User: How can a binder cover exposed hydrophobic side chains when acidic ones, which prefer water, lie right beside them? That is the problem at this site on a DUF4304 domain-containing protein from Pseudonocardiaceae.

Target: MESDIERNAQDWFRFMVDTNLAPGLRALGFFGVGRRFRIEGASHWGEVLVEQARSFTARAVRFTVHVGVISRDEWAEQLRVRPYYPANEVTRTHAGWQAPIGELVTVAGHSIGELWWELEVGRPFDSLSNEVLTAVREFALPAIRTHMDRT

Starting nanobody: QVQLVETGGGLVQPGGSLRLSCTASGFKFEYSAMNWVRQAPGKGLEWLSRINSDGSKTKYADSVKGRFTISRDNAKNTLYLQMNSLQPDDTAVYFCARYTVMGSGGGTVGISWGQGTQVTVSS

Here is the predicted structure of the unmutated complex.
Amino acid sequence: MESDIERNAQDWFRFMVDTNLAPGLRALGFFGVGRRFRIEGASHWGEVLVEQARSFTARAVRFTVHVGVISRDEWAEQLRVRPYYPANEVTRTHAGWQAPIGELVTVAGHSIGELWWELEVGRPFDSLSNEVLTAVREFALPAIRTHMDRT
Amino acid sequence: QVQLVETGGGLVQPGGSLRLSCTASGFKFEYSAMNWVRQAPGKGLEWLSRINSDGSKTKYADSVKGRFTISRDNAKNTLYLQMNSLQPDDTAVYFCARYTVMGSGGGTVGISWGQGTQVTVSS
């Protein structure tokens, strides 16, 4: 028991988020803890949430990114109603604009609709992390900026 | 290694129907949205339809809405396109496609597809 040093897929997923995704998202202007990352606009917060699929195994985690924009006024109201809301780092924001990242990734003018990644134990994840960060940089950020400018 | 194999094409008269199939291997089919696209002679690639990974959401190009139906069977790793009310303008090679985001290089979205299946609508 004490000599078991092999990590399961959940442990590797947390490690990849902390070691690869968080620094990459920080380089794009986000900040956050756990799996929730925010970027500040003049009157809105932009958000990416790294969402794990409910079904997983010891050897694999399937995940995606959920993207949102909420006004600062609406966010302040949600904090008053739900004072523990920021402590639940995996819960989606309940108001404003939101979409799964697959709806935002386009080719030839059409959305790909759905985009999932899989972390498998025993496979390197640097390339996987770069795919996630590329999707955020090229598709999520422009969508966030567009929805922040709606006033 | 990703493989997509389209079947079910052929020659059909205007107004006729065909059902295309696409068998998939080399990736987790049940995790992927899947698409049908076509290429008519001398023309570019035209996107036709998408179905999400569990089959609960579909989308169609206006040119085929109401005539074509996308479906999937995840237990068989198979994607389908039911094509009704076929017209000569539907003549093309039909491909099933899976899109990916690339982590490097100039292109951002990649496409995996098979060899395609020919559909010819002629009287």

Model: It must fit the nonpolar surface while leaving the charges solvated or paired. Every structure and binding change here comes from a computational model assessing predicted interfaces, not from measurement. Numbering is sequential along each chain, and each design builds on the best so far, the incumbent.

User: In CDR3, Val101 rests against target Val105, Leu115, Thr134 and Ala135, Met102 grazes Glu131 and Thr134, and Gly110 has no steady partner. Weaker or stronger: the binder with Val101Ile, Met102Phe and Gly110Ser?

Model: Much weaker, the model predicts. No reliable pose emerges, and no single mutation can take the blame.

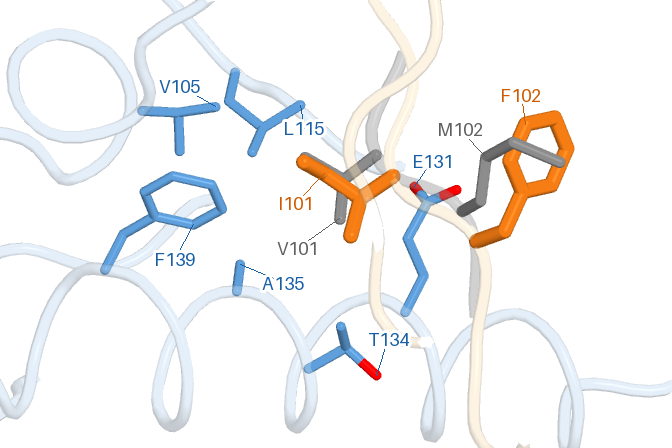
Val101Ile and Met102Phe, with old side chains gray and new ones orange, near target Val105, Leu115 and Thr134 in blue. Here and below, any dashes link polar atoms that lie close in one sampled model; the description keeps to bonds found in a majority of the models.

User: Arg50 in CDR2 hydrogen-bonds to the target's Ser111 backbone and lies along Ile112 and Gly113. So if I introduce Arg50Leu, does binding go down?

Model: Yes, predicted binding drops. Leucine keeps only Ile112, and the pose shifts: binder Asn35 and Tyr99 gain hydrophobic contacts that Val101 and Val109 lose. Arginine's hydrogen bond probably helps position the binder.

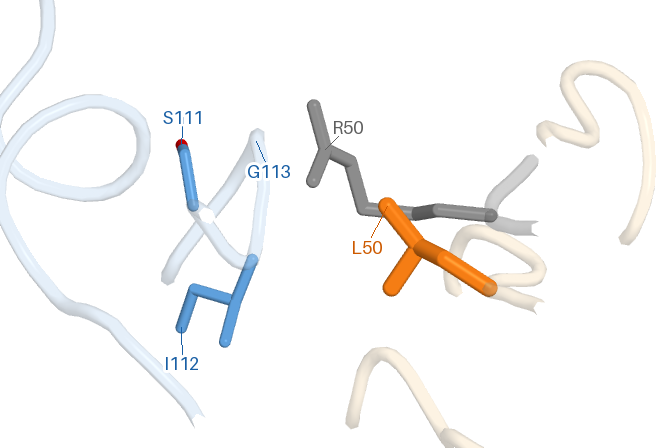
Arg50Leu beside target Ser111, Ile112 and Gly113.

User: Tyr31 touches target Arg62 and makes a backbone hydrogen bond to it, Asn52 brushes Glu114, and Val101 occupies the hydrophobic patch. Which direction does affinity move with Tyr31Glu, Asn52Phe and Val101Thr?

Model: Sharply downward in the prediction, with no dependable pose. A hydroxyl in that patch may be one cost.

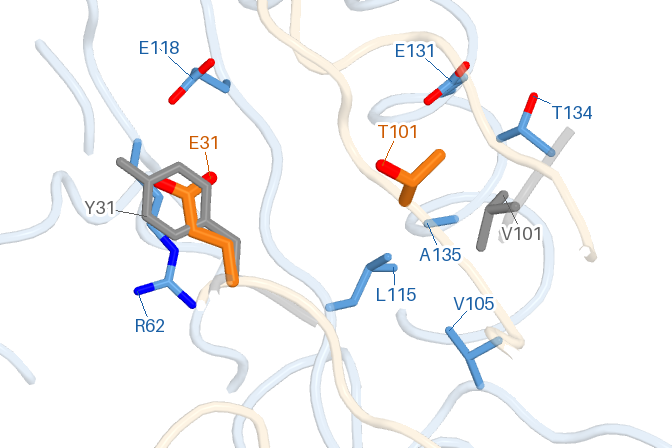
Val101Thr and Tyr31Glu, overlaid on the earlier pose, with target Arg62, Val105 and Leu115.

User: Asn52 and Met102 are peripheral, and Gly103 only skims target Asn130, Glu131 and Thr134. Weaker or stronger with Asn52Val, Met102Tyr and Gly103Lys?

Model: Far weaker, as modelled, and not confidently placed. The contacts don't explain it, though losing glycine could restrict CDR3.

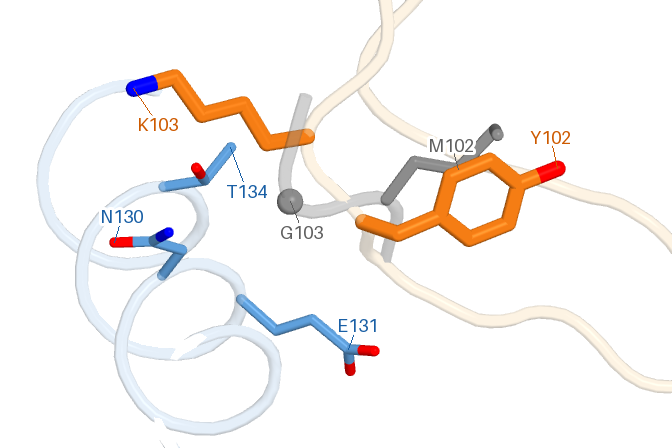
Gly103Lys and Met102Tyr near target Asn130, Glu131 and Thr134.

User: Tyr99 in CDR3 leans on target Ile112. If I introduce Tyr99Val, does binding go down?

Model: Yes, it is predicted to drop, and the pose becomes uncertain. Valine probably lacks the ring's reach.

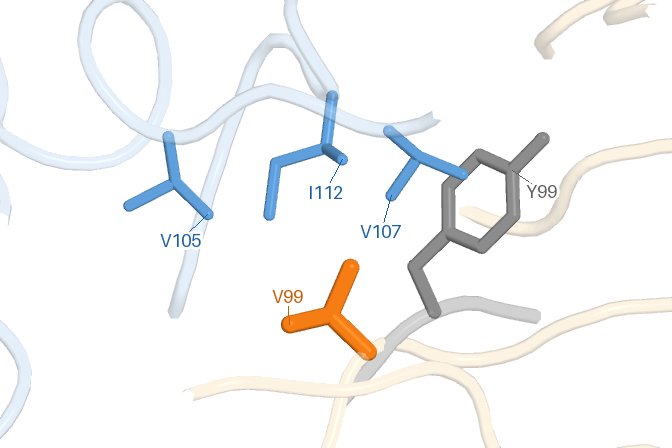
Tyr99Val with target Val105, Val107 and Ile112.

User: Ser53 in CDR2 hydrogen-bonds to target Glu114 through backbone and side chain. Thr108 touches target Phe139, and Val109 touches Val107 and Phe139. Where does affinity move with Ser53Asp, Thr108Ile and Val109Tyr?

Model: Computed affinity falls steeply, with no settled pose. Aspartate may repel Glu114, though its effect isn't isolated.

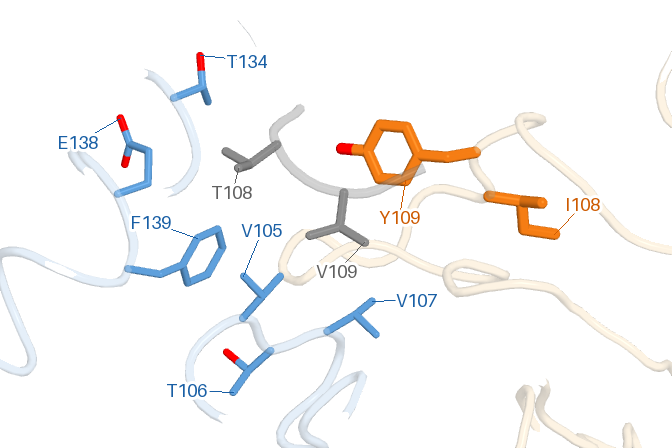
Val109Tyr and Thr108Ile, overlaid on the earlier pose, near target Val107 and Phe139.

User: Val101 sits between the target's loop and helix, touching Leu115 and Ala135 among others. Weaker or stronger with Val101Arg?

Model: Much weaker by prediction, without a credible pose. Despite the acids nearby, a long, charged side chain seems ill suited to this nonpolar spot.

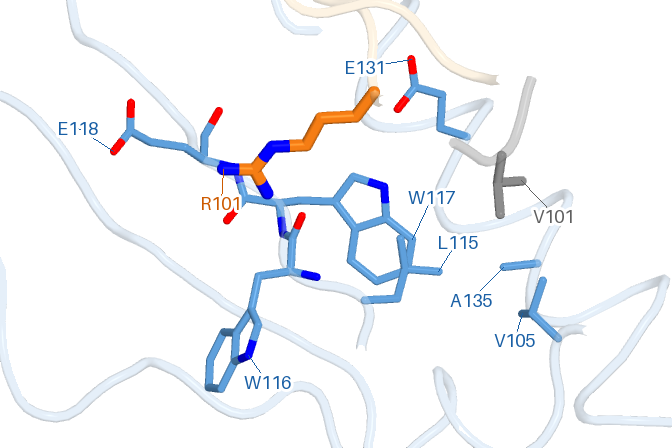
Val101Arg, overlaid on the earlier pose, with target Leu115, Trp117 and Glu131.

User: If I put Val101Leu against that same patch, does binding go down?

Model: Yes, modelled binding drops heavily, and no clear pose remains. Leucine is hydrophobic too, so shape probably matters: it branches farther from the backbone than valine.

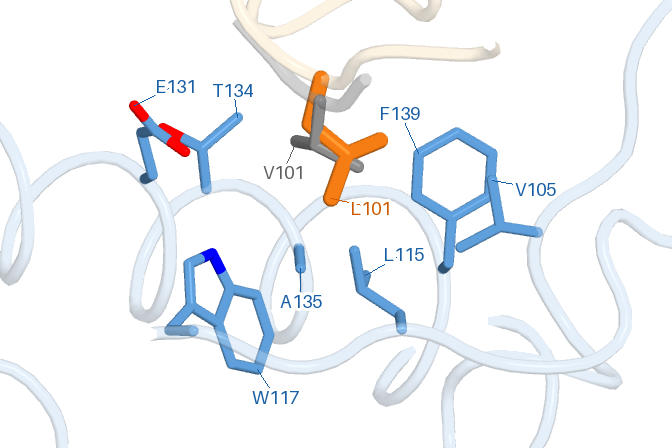
Val101Leu among target Val105, Leu115, Thr134 and Ala135.

User: Arg50 holds the target's Ser111 backbone, Gly103 skims its helix, and Val109 meets its Val107 and Phe139. Which way does affinity move with Arg50Ser, Gly103Asn and Val109Trp?

Model: Downward, the model says, with the placement unresolved. Serine may fall short of the loop, and tryptophan may crowd its neighbours.

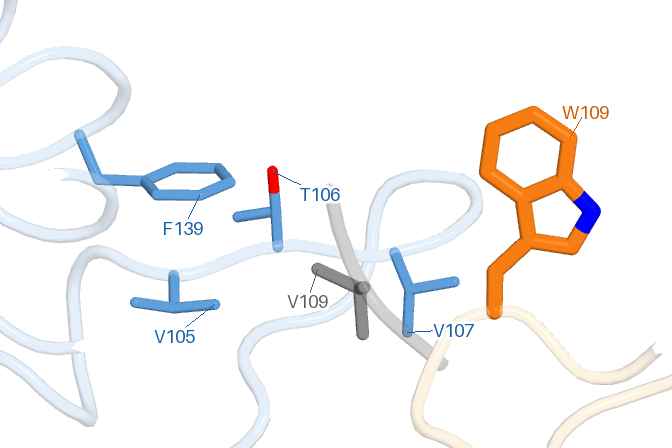
Val109Trp, overlaid on the earlier pose, near target Val107 and Phe139.

User: Ser53 is hydrogen-bonded to target Glu114. Weaker or stronger with Ser53Arg?

Model: Far weaker in the prediction, with no trustworthy pose. An opposite charge apparently cannot replace a small, well-placed hydroxyl. The starting nanobody remains the incumbent.

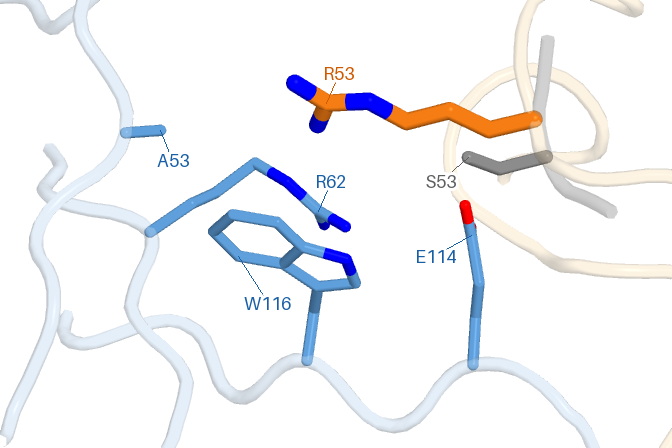
Ser53Arg with target Arg62, Glu114 and Trp116.

User: Met102 just reaches target Glu131 and Thr134. If I introduce Met102Arg, does binding go down?

Model: No, predicted binding goes up, and this becomes the incumbent. Arginine still only grazes those residues, and binder Val101 loses target Leu115, so contacts don't explain the gain. Longer-range attraction to the acidic helix might.

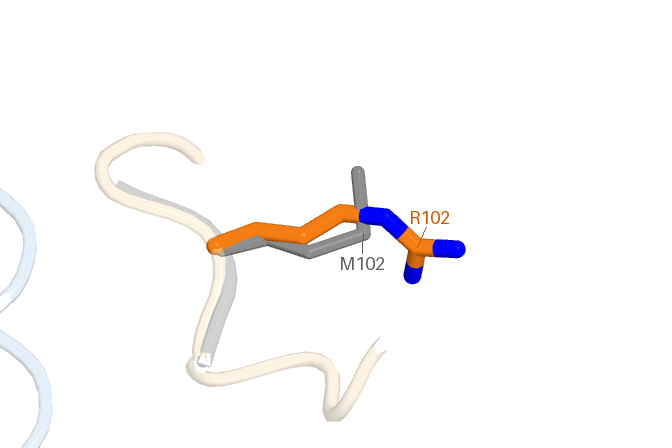
Met102Arg, with no target residue close enough to draw.

User: Val101 now touches target Val105, Thr134 and Ala135, while Thr108 and Gly110 have no steady partners in this incumbent. Which direction does affinity move with Val101Ile, Thr108Pro and Gly110Lys?

Model: Upward, as computed, and all three carry forward. Ile101 keeps valine's partners and adds target Leu115 and Glu131, Pro108 meets target Glu138 and Phe139, and Lys110 finds no lasting contact. Fuller packing and a stiffer loop may help, but the credit can't be divided, and Val101Ile also appeared in a losing combination.

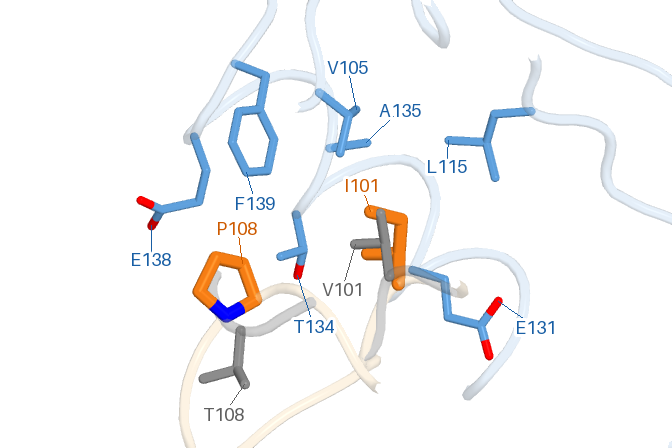
Val101Ile and Thr108Pro with target Leu115, Glu131, Glu138 and Phe139.

User: Glu30 in CDR1 brushes target Arg62, Ile101 fills the patch, and Pro108 rests on target Glu138 and Phe139. Weaker or stronger with Glu30Tyr, Ile101Asn and Pro108Tyr?

Model: Weaker, by prediction. Tyr30 still only brushes Arg62. Asn101 keeps target Leu115 and hydrogen-bonds to Glu131, while Tyr108 covers target Val105, Thr134, Ala135 and Phe139 and bonds to Glu131's backbone. Binder Lys57 gains a salt bridge to target Glu103, Val109 trades Phe139 for Ile112, and Lys28 loses packing against Glu118. The new contacts may not repay putting an amide in the patch.

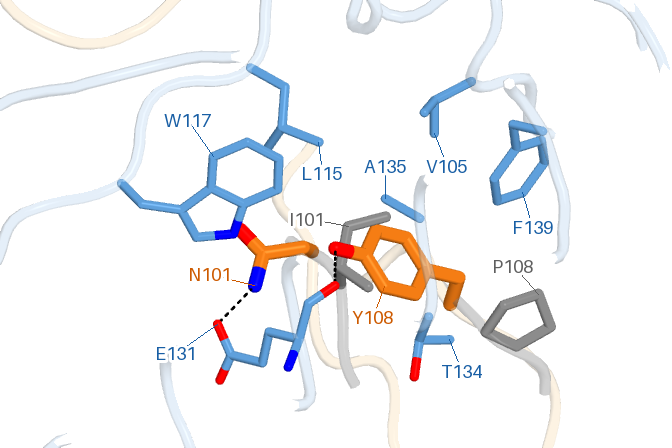
Pro108Tyr and Ile101Asn with target Val105, Leu115, Glu131 and Phe139.

User: Ala33 lightly touches target Ile112 and Glu114, Ile101 sits in the patch, and Arg102 skirts the helix. If I introduce Ala33Ser, Ile101Leu and Arg102Met, does binding go down?

Model: Yes, expected binding drops sharply, leaving no convincing pose. Leucine's shape and the loss of the helpful arginine could both contribute.

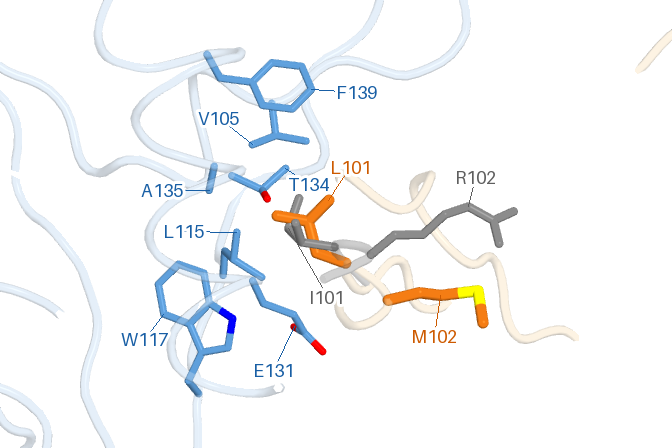
Ile101Leu and Arg102Met near target Val105, Leu115 and Glu131.

User: Gly107 in CDR3 makes no consistent target contact. Which way does affinity move with Gly107Pro?

Model: Upward in the model, making this the incumbent. Proline has no steady partner either, so contacts offer no explanation. It may hold the loop nearer its bound shape.

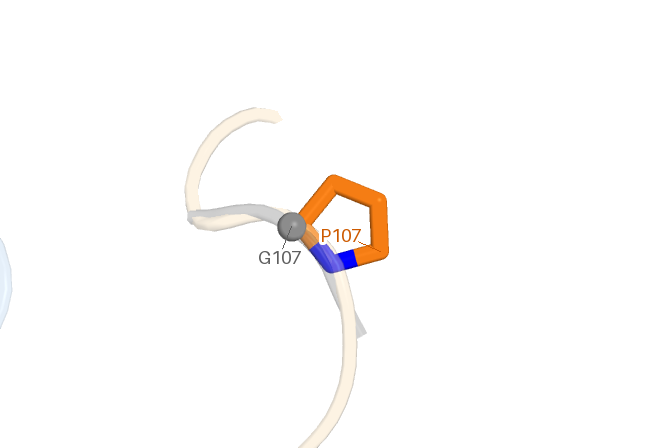
Gly107Pro, with no target residue near enough to show.

User: Ile101 contacts target Val105, Leu115, Glu131, Thr134 and Ala135. Weaker or stronger with Ile101Leu alone?

Model: Much weaker, as predicted, so isoleucine stays. Leucine loses Val105 and Thr134. Since the two side chains are isomers, the position of the branch probably decides the fit.

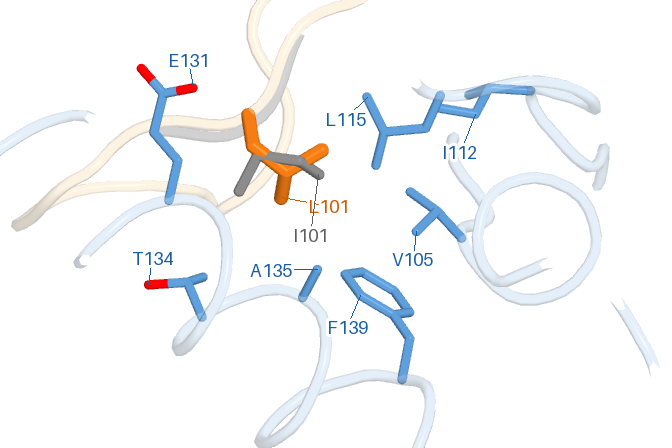
Ile101Leu among target Val105, Leu115, Thr134 and Ala135.

User: Ser53 bonds to target Glu114, Ile101 spans the patch, and Arg102 grazes target Glu131 and Thr134. If I introduce Ser53Asn, Ile101Leu and Arg102His, does binding go down?

Model: Yes, computed binding falls a long way, with no reliable pose. Leucine alone is already costly, so the other mutations' effects are unclear.

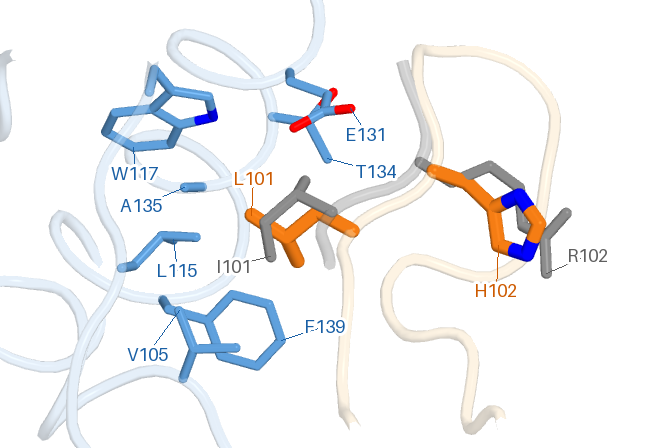
Ile101Leu and Arg102His near target Leu115, Glu131 and Thr134.

User: Which design comes out best overall?

Model: The one carrying Val101Ile, Met102Arg, Gly107Pro, Thr108Pro and Gly110Lys. It has a confidently modelled interface and is predicted to bind far better than the start.

Its sequence: QVQLVETGGGLVQPGGSLRLSCTASGFKFEYSAMNWVRQAPGKGLEWLSRINSDGSKTKYADSVKGRFTISRDNAKNTLYLQMNSLQPDDTAVYFCARYTIRGSGGPPVKISWGQGTQVTVSS

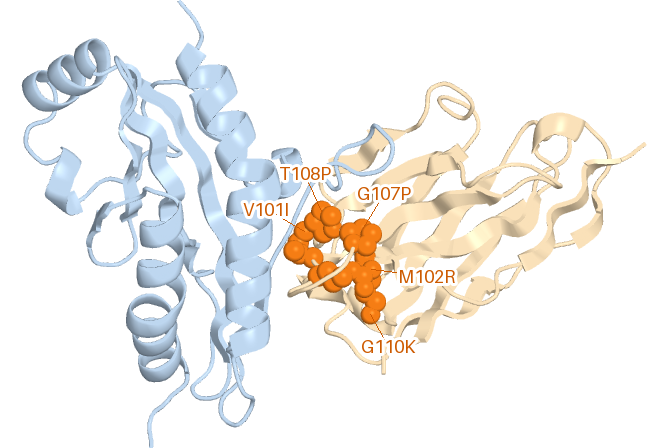
The final complex, with the target pale blue, the binder pale orange and the mutated side chains as orange spheres.

User: What does this target want from a binder?

Model: The predictions favor a nonpolar, beta-branched side chain at binder position 101, valine or, in the best design, isoleucine, against target Val105, Leu115, Thr134 and Ala135. Binder Pro108 and Val109 cover target Phe139, while the rings of Tyr99 and framework Trp47 meet target His110, with Tyr99 also reaching Val107 and Ile112.

Around that core, they favor well-placed polar groups: a long Arg50 reaching the target's Ser111 and Ile112 backbone, and a small Ser53 bonding to its Glu114. In the best design, binder Lys28 also pairs with target Glu118 and Glu120, and Tyr31 hydrogen-bonds to Glu118. Arginine at 102 and proline at 107 help with little or no direct contact, perhaps through charge and loop stiffness.

They disfavor leucine or arginine at 101, and probably polar residues there too, along with arginine at 53 and shorter aliphatic replacements for Arg50 or Tyr99.